The target is the urease accessory protein UreE from Cyanophyceae, possibly just one domain of it, and the starting design is a helical minibinder. All structures and binding changes here are computational predictions, not experimental observations.

Target sequence: MNLVAHTRLNPAPDQAPSLFLSLTATERTKSRHWFVTTTGERVFLQLPRGTVLRDGDLLQAEPEATVAEPPIAPILLGIQAQAEPVLTITAPTALELLQAAYHLGNRHVPLQIQPTYLRISPDPVLEKLLHQRGLTVELGSHPFQPELGAYHSGHDHHQP

Starting design: SKAMSRAIRRAAKLARRLYKNTRKQVRKGLLTRRQKRNMRGQVRGLIKRAEKWYKRNKKKMSKQDKKDFKKYIKALKKWIKVLKQ

Backbone model:
Amino acid sequence: MNLVAHTRLNPAPDQAPSLFLSLTATERTKSRHWFVTTTGERVFLQLPRGTVLRDGDLLQAEPEATVAEPPIAPILLGIQAQAEPVLTITAPTALELLQAAYHLGNRHVPLQIQPTYLRISPDPVLEKLLHQRGLTVELGSHPFQPELGAYHSGHDHHQP
Amino acid sequence: SKAMSRAIRRAAKLARRLYKNTRKQVRKGLLTRRQKRNMRGQVRGLIKRAEKWYKRNKKKMSKQDKKDFKKYIKALKKWIKVLKQ
């Protein structure tokens, strides 16, 4: 079954999703794209260009138009940040971690910031630079939600 | 019609997936009482609309269409049952 989602909903405490999209950070930047739900339904996202989806966002979806059908409930899609390969960055001191966040931000690297660690997508060049600055860098599989401003700067790691 | 038969089967299949996803959320404790209550109300309203639709269309439905529609209603009733847990 094919679904279309045009609208991200405002939060409401009585609403809950009934279908889910499990998406990587890069996939959540694709506001006009076909995805497949965790249970196999095909969904076309038709959101305003530049929309970046976050873990827990709710979208309203509808089946593609059909003739002579029984009533169907409006479908709420829940967005889930899919675990993906990431580098987790830690430092001996909070100041060193803050300085690392500043330098990564200055390079327009998509960066998730937490009180005791940072996360970025795997990048051999950045990994080497971070090690040279005395930071601990570990590859793992985790949900990745970088700061929203990083996507609007336009940088990614597939540059020619 | 063939279009109607396909639509009934699609609705039943979707309803089964929706209640199974909701059941998983309930078992994990991911839904509040308010969320369950709201969803139950929506599904009850849907059952009423679907039964009205059935009364209007049953003369156009084959024996298999009526059987498939019954599966659709059964899935919606299972959905309500899951939301009472």

The binder sits mainly against two loops of the target and their neighbouring strands. On helix 1, its L14 and L18 rest on the target's I72, I75 and L19, while its R17 forms a salt bridge with the target's E41. Helix 2 meets the target's P13–A16 loop at one end and its proline-rich E69–A73 stretch at the other. Helix 3 adds a hydrogen bond from Y72. Each trial mutates the running best, which at first is this design.

Trial 1. Which binds the target more tightly, the M39Y variant or the running best?

Result: The running best, by prediction. Methionine on helix 2 lies against the target's A16. Tyrosine keeps that contact and adds a hydrogen bond to the A16 backbone, so the contacts alone do not explain the setback. A rigid ring may fit here less comfortably than a flexible chain.

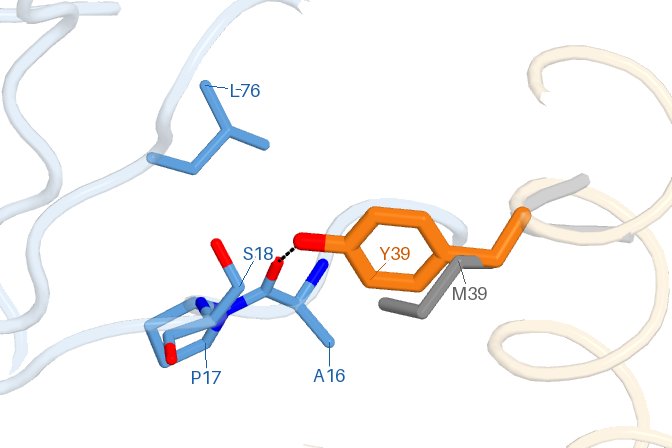
M39Y beside the target's A16, P17 and S18, with the old side chain gray, the new one orange and target residues blue. Dashes in these pictures mark polar contacts in a single prediction; the description keeps to bonds found in a majority of the models.

Trial 2. Is L14E good or bad for binding?

Result: Very bad, in the model, and the variant has no reliable placement on the target. The helix 1 leucine covers the target's I72 and I75. Glutamate would put a charge against these hydrophobic side chains, probably giving up water without finding a partner.

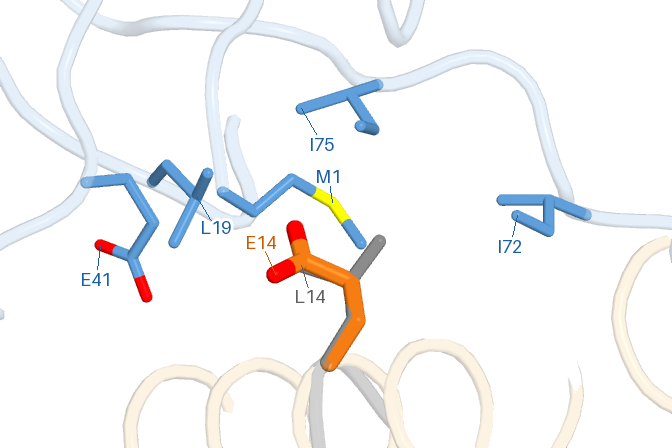
L14E, overlaid on the earlier design's pose, near the target's L19, I72 and I75.

Trial 3. Is the M39L variant worth pursuing?

Result: No, it is expected to bind worse. Leucine fails to keep methionine's contact with the target's A16, and the binder's R34 slips off the target's P13. With both tyrosine and leucine falling short, the likely need is for a slender, unbranched chain.

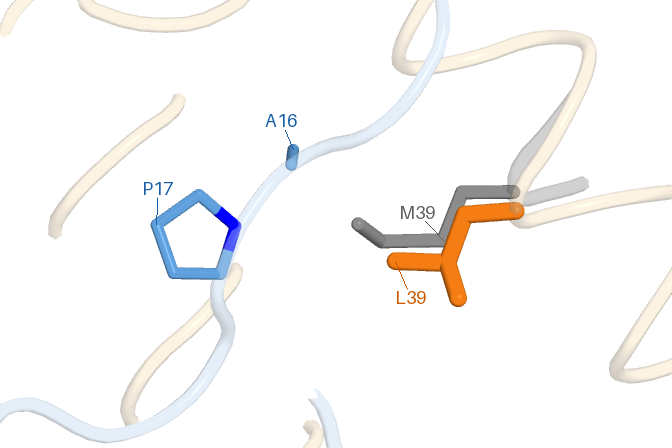
M39L with the target's A16 and P17.

Trial 4. How does the L46V variant bind compared with the running best?

Result: It is predicted to bind more tightly and becomes the running best. Leucine on helix 2 touches the target's P71, I72 and A73, and valine keeps only the last two. Elsewhere, the binder's R10 gains a hydrogen bond to the target's T66, and its W79 reaches the target's A73. The smaller hydrophobic group may let the surfaces settle closer.

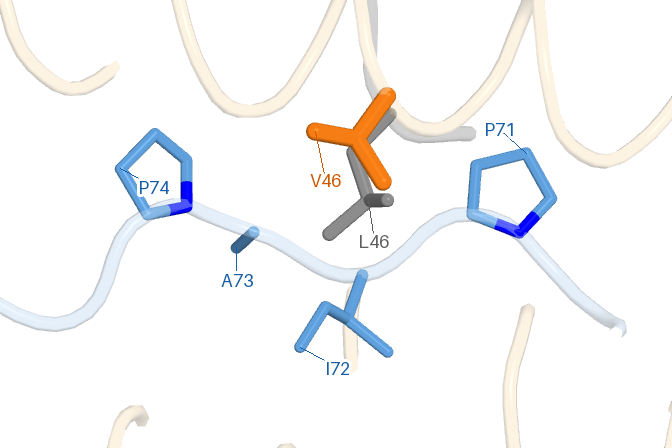
L46V against the target's P71, I72 and A73.

Trial 5. Between the Q35S variant and the running best, which holds the target more tightly?

Result: The running best, by a wide computed margin. Glutamine on helix 2 spans the target's D14, Q15 and A16 and hydrogen-bonds to the Q15 backbone. Serine reaches only D14, apparently too short to cover the loop. The bond from the binder's R10 to the target's T66 also disappears.

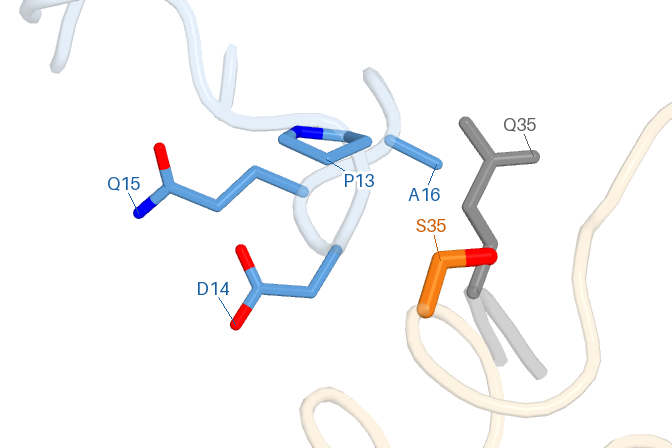
Q35S alongside the target's P13–A16 loop.

Trial 6. Does R34K help or harm binding?

Result: Neither, as modelled, so arginine stays. Both side chains are long and positive, and both rest on the target's acidic D14 from helix 2. The binder's R10 again loses its bond to the target's T66, which suggests that this bond counts for little.

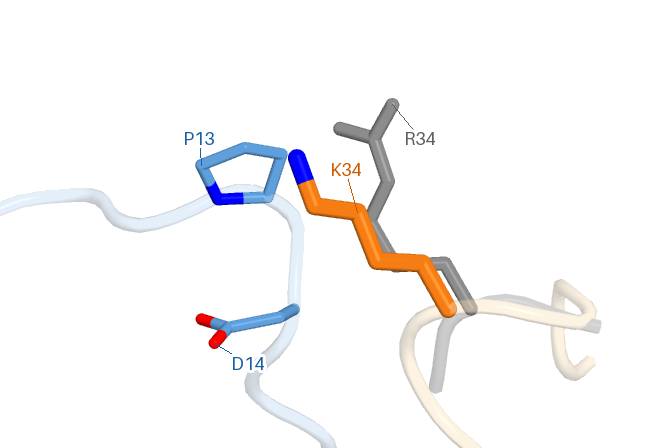
R34K next to the target's P13 and D14.

Trial 7. Is Q35R worth keeping?

Result: No, predicted binding is far worse, and the model finds no dependable pose. Arginine might seem a good partner for the target's D14, but glutamine also lies against Q15 and A16 on that loop. A larger, charged group may not fit so close to the backbone.

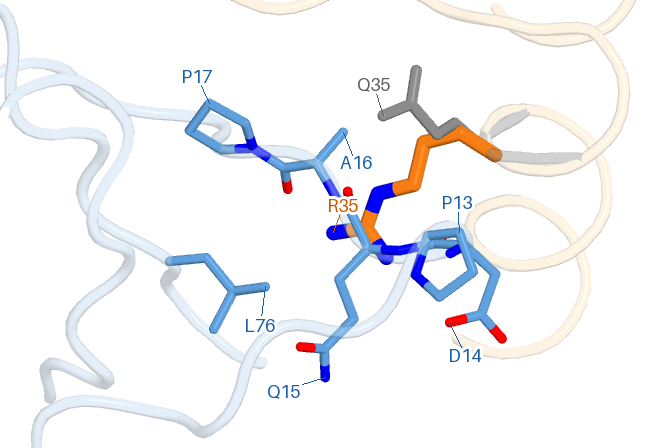
Q35R, overlaid on the earlier design's pose, by the target's D14, Q15 and A16.

Trial 8. How does binding with A50L compare with the running best?

Result: It is computed to be tighter, and A50L is carried forward alongside L46V. Alanine on helix 2 only grazes the target's P71, whereas leucine sits against it, plausibly filling a gap beside the nonpolar ring. The binder's Y72 also gains a hydrogen bond to the target's A73 backbone, although its I8 and R10 lose contact with the target's P70 and T66, respectively.

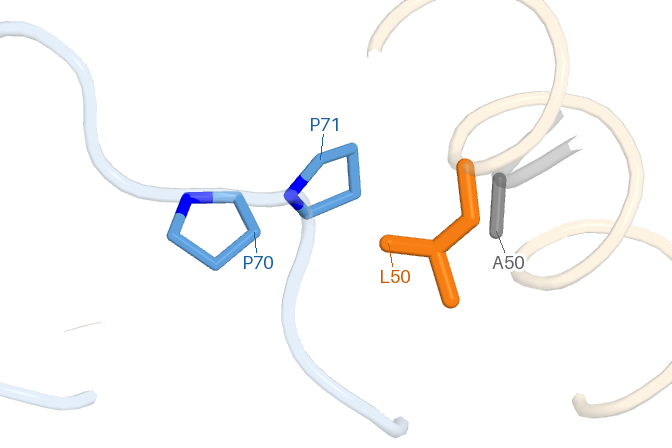
A50L facing the target's P70 and P71.

Trial 9. Which is the tighter binder, the L76N variant or the running best?

Result: Neither; they look equivalent in the prediction, and leucine stays. This helix 3 leucine only brushes the target's A73, and asparagine makes no lasting contact. The binder's A11 picks up the target's I72, while its Y72 loses the bond to A73. A position so peripheral probably has little to lose by turning polar.

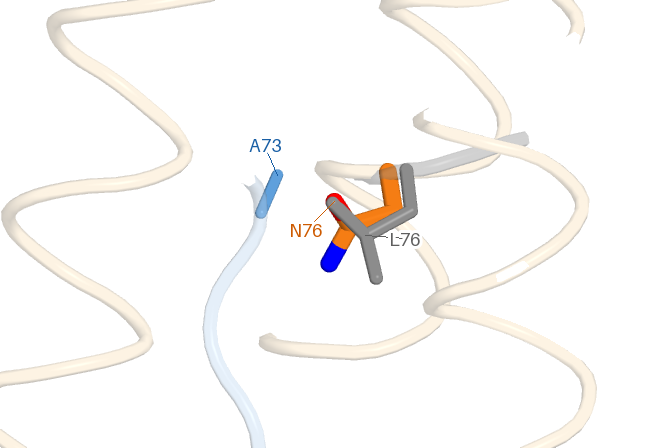
The binder's L76N near the target's A73.

Trial 10. With L46V and A50L in place, is M39Y good or bad for binding?

Result: Bad, with a large predicted loss. Tyrosine keeps methionine's contact with the target's A16 and hydrogen-bonds to the backbones of both A16 and S18. However, the binder's R17 loses its bond to the target's T39 backbone. Making room for the ring may disturb the fit elsewhere.

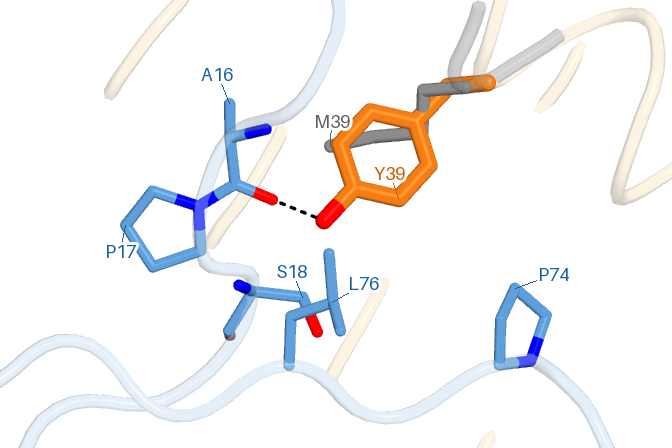
M39Y among the target's A16, P17 and S18.

Trial 11. Is the N38L variant worth taking further?

Result: No, it is expected to bind much worse. Asparagine on helix 2 touches the target's D14. Leucine touches Q15 as well, and the binder's R34 gains a salt bridge to D14. Yet the binder's Q35 loses both its packing and its hydrogen bond with the target's Q15. Leucine may be crowding out its neighbour while offering a polar loop only a hydrophobic surface.

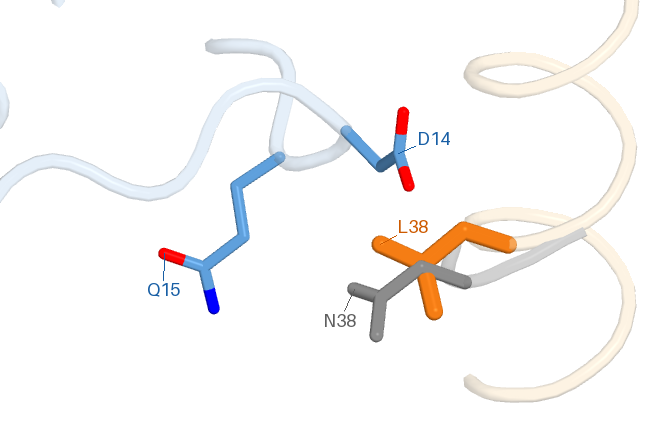
N38L beside the target's D14 and Q15.

Trial 12. How does the Q35M variant bind relative to the running best?

Result: About equally well in the model, so glutamine remains. Methionine keeps contact with the target's D14 and A16 but gives up Q15, hydrogen bond included, and the binder's Y72 loses its bond to the target's A73. Taken with serine and arginine, this suggests that an uncharged chain of about glutamine's length matters more than the hydrogen bond.

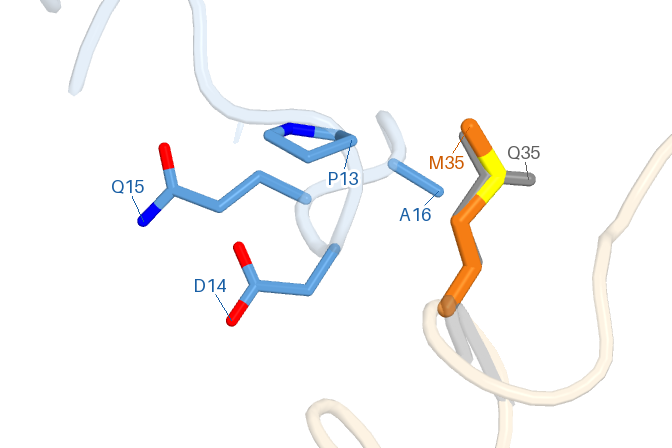
Q35M along the target's P13–A16 loop.

Trial 13. Does the N21D variant or the running best bind more tightly?

Result: The running best is predicted to be far stronger, and the variant cannot be placed with confidence. Asparagine on helix 1 hydrogen-bonds to the target's S18 backbone. Aspartate has nearly the same shape but cannot donate a hydrogen bond, and its charge may be repelled by backbone oxygens.

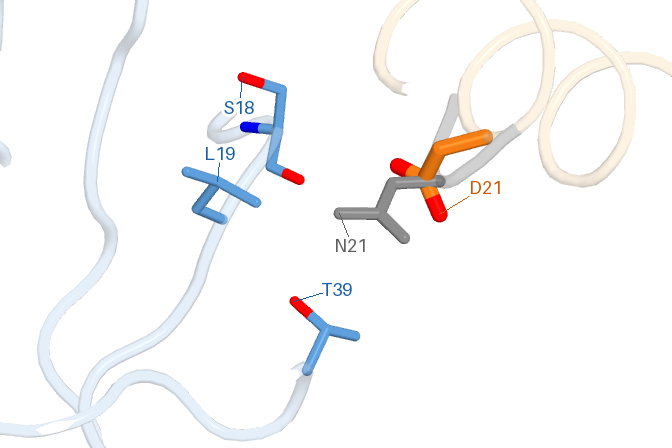
N21D, overlaid on the earlier design's pose, near the target's S18, L19 and T39.

Trial 14. Is Y72V good or bad for binding?

Result: Good, by prediction, and it joins the running best. Tyrosine on helix 3 hydrogen-bonds to the target's P71 and A73 backbones, while valine merely skims the target's I72. On helix 1, the binder's M4 gains the target's A68, and its A11 gains P70 and I72. The binder's Q35, Q42 and V46 lose their packing with the target's Q15, P74 and A73, respectively. Removing the ring may let helix 1 seat better, though the contacts alone do not settle this.

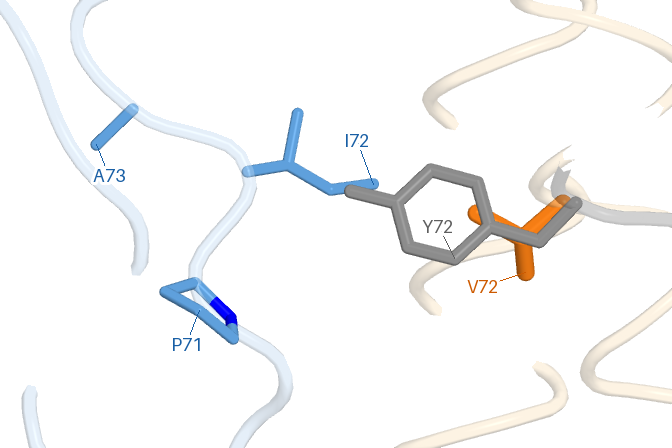
The binder's Y72V near the target's P71, I72 and A73.

Trial 15. Is the R49I variant worth pursuing?

Result: No, its computed binding is far weaker. Arginine on helix 2 lies along the target's P71 and hydrogen-bonds to the A73 backbone. Isoleucine holds no stable contact, and the binder's M4 comes off the target's A68. The shorter side chain presumably lacks both the reach and the hydrogen-bond donor needed here.

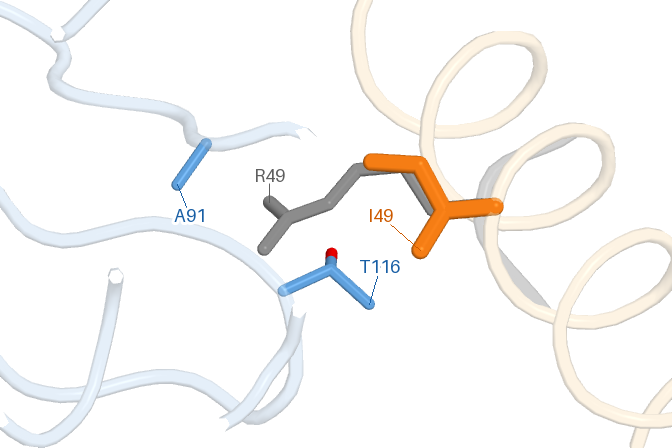
R49I, with the old binder overlaid on the new pose, near the target's A91 and T116.

The best design overall carries L46V/A50L/Y72V. It is predicted to bind far better than the starting design, with a confidently modelled interface.

Final design: SKAMSRAIRRAAKLARRLYKNTRKQVRKGLLTRRQKRNMRGQVRGVIKRLEKWYKRNKKKMSKQDKKDFKKVIKALKKWIKVLKQ

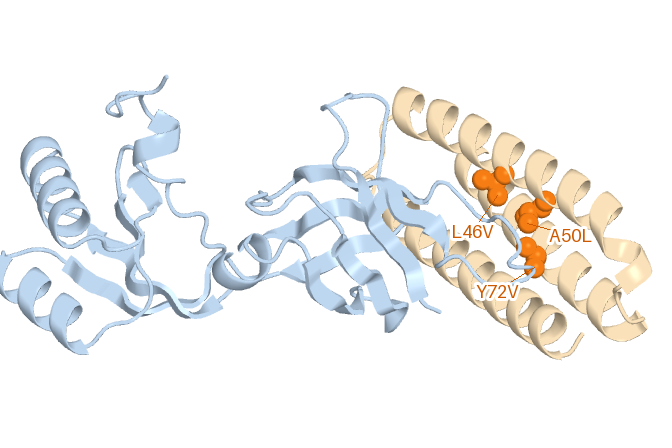
The final complex, with the target pale blue, the binder pale orange and side chains that differ from the start as orange spheres.

For this target, the predictions favor well-fitted hydrophobic packing on P70, P71, I72 and I75. On the binder, that means leucine at 14 and 50, with the smaller valine at 46 and 72. They also favor hydrogen-bond donors aimed at exposed target backbone: the binder's N21 at S18 and its R49 at A73.

Along the target's P13–A16 loop, the preferred binder residues are a medium-length uncharged chain at 35, a small polar one at 38 and a flexible methionine at 39. Position 34 accepts arginine or lysine, and 76 tolerates leucine or asparagine.

The predictions argue against negative charge at binder positions 14 and 21, serine or arginine at 35, leucine at 38, tyrosine or leucine at 39, and isoleucine at 49. Extra hydrogen bonds are no guarantee, since modelled binding falls when tyrosine adds them at 39 and rises when valine removes them at 72.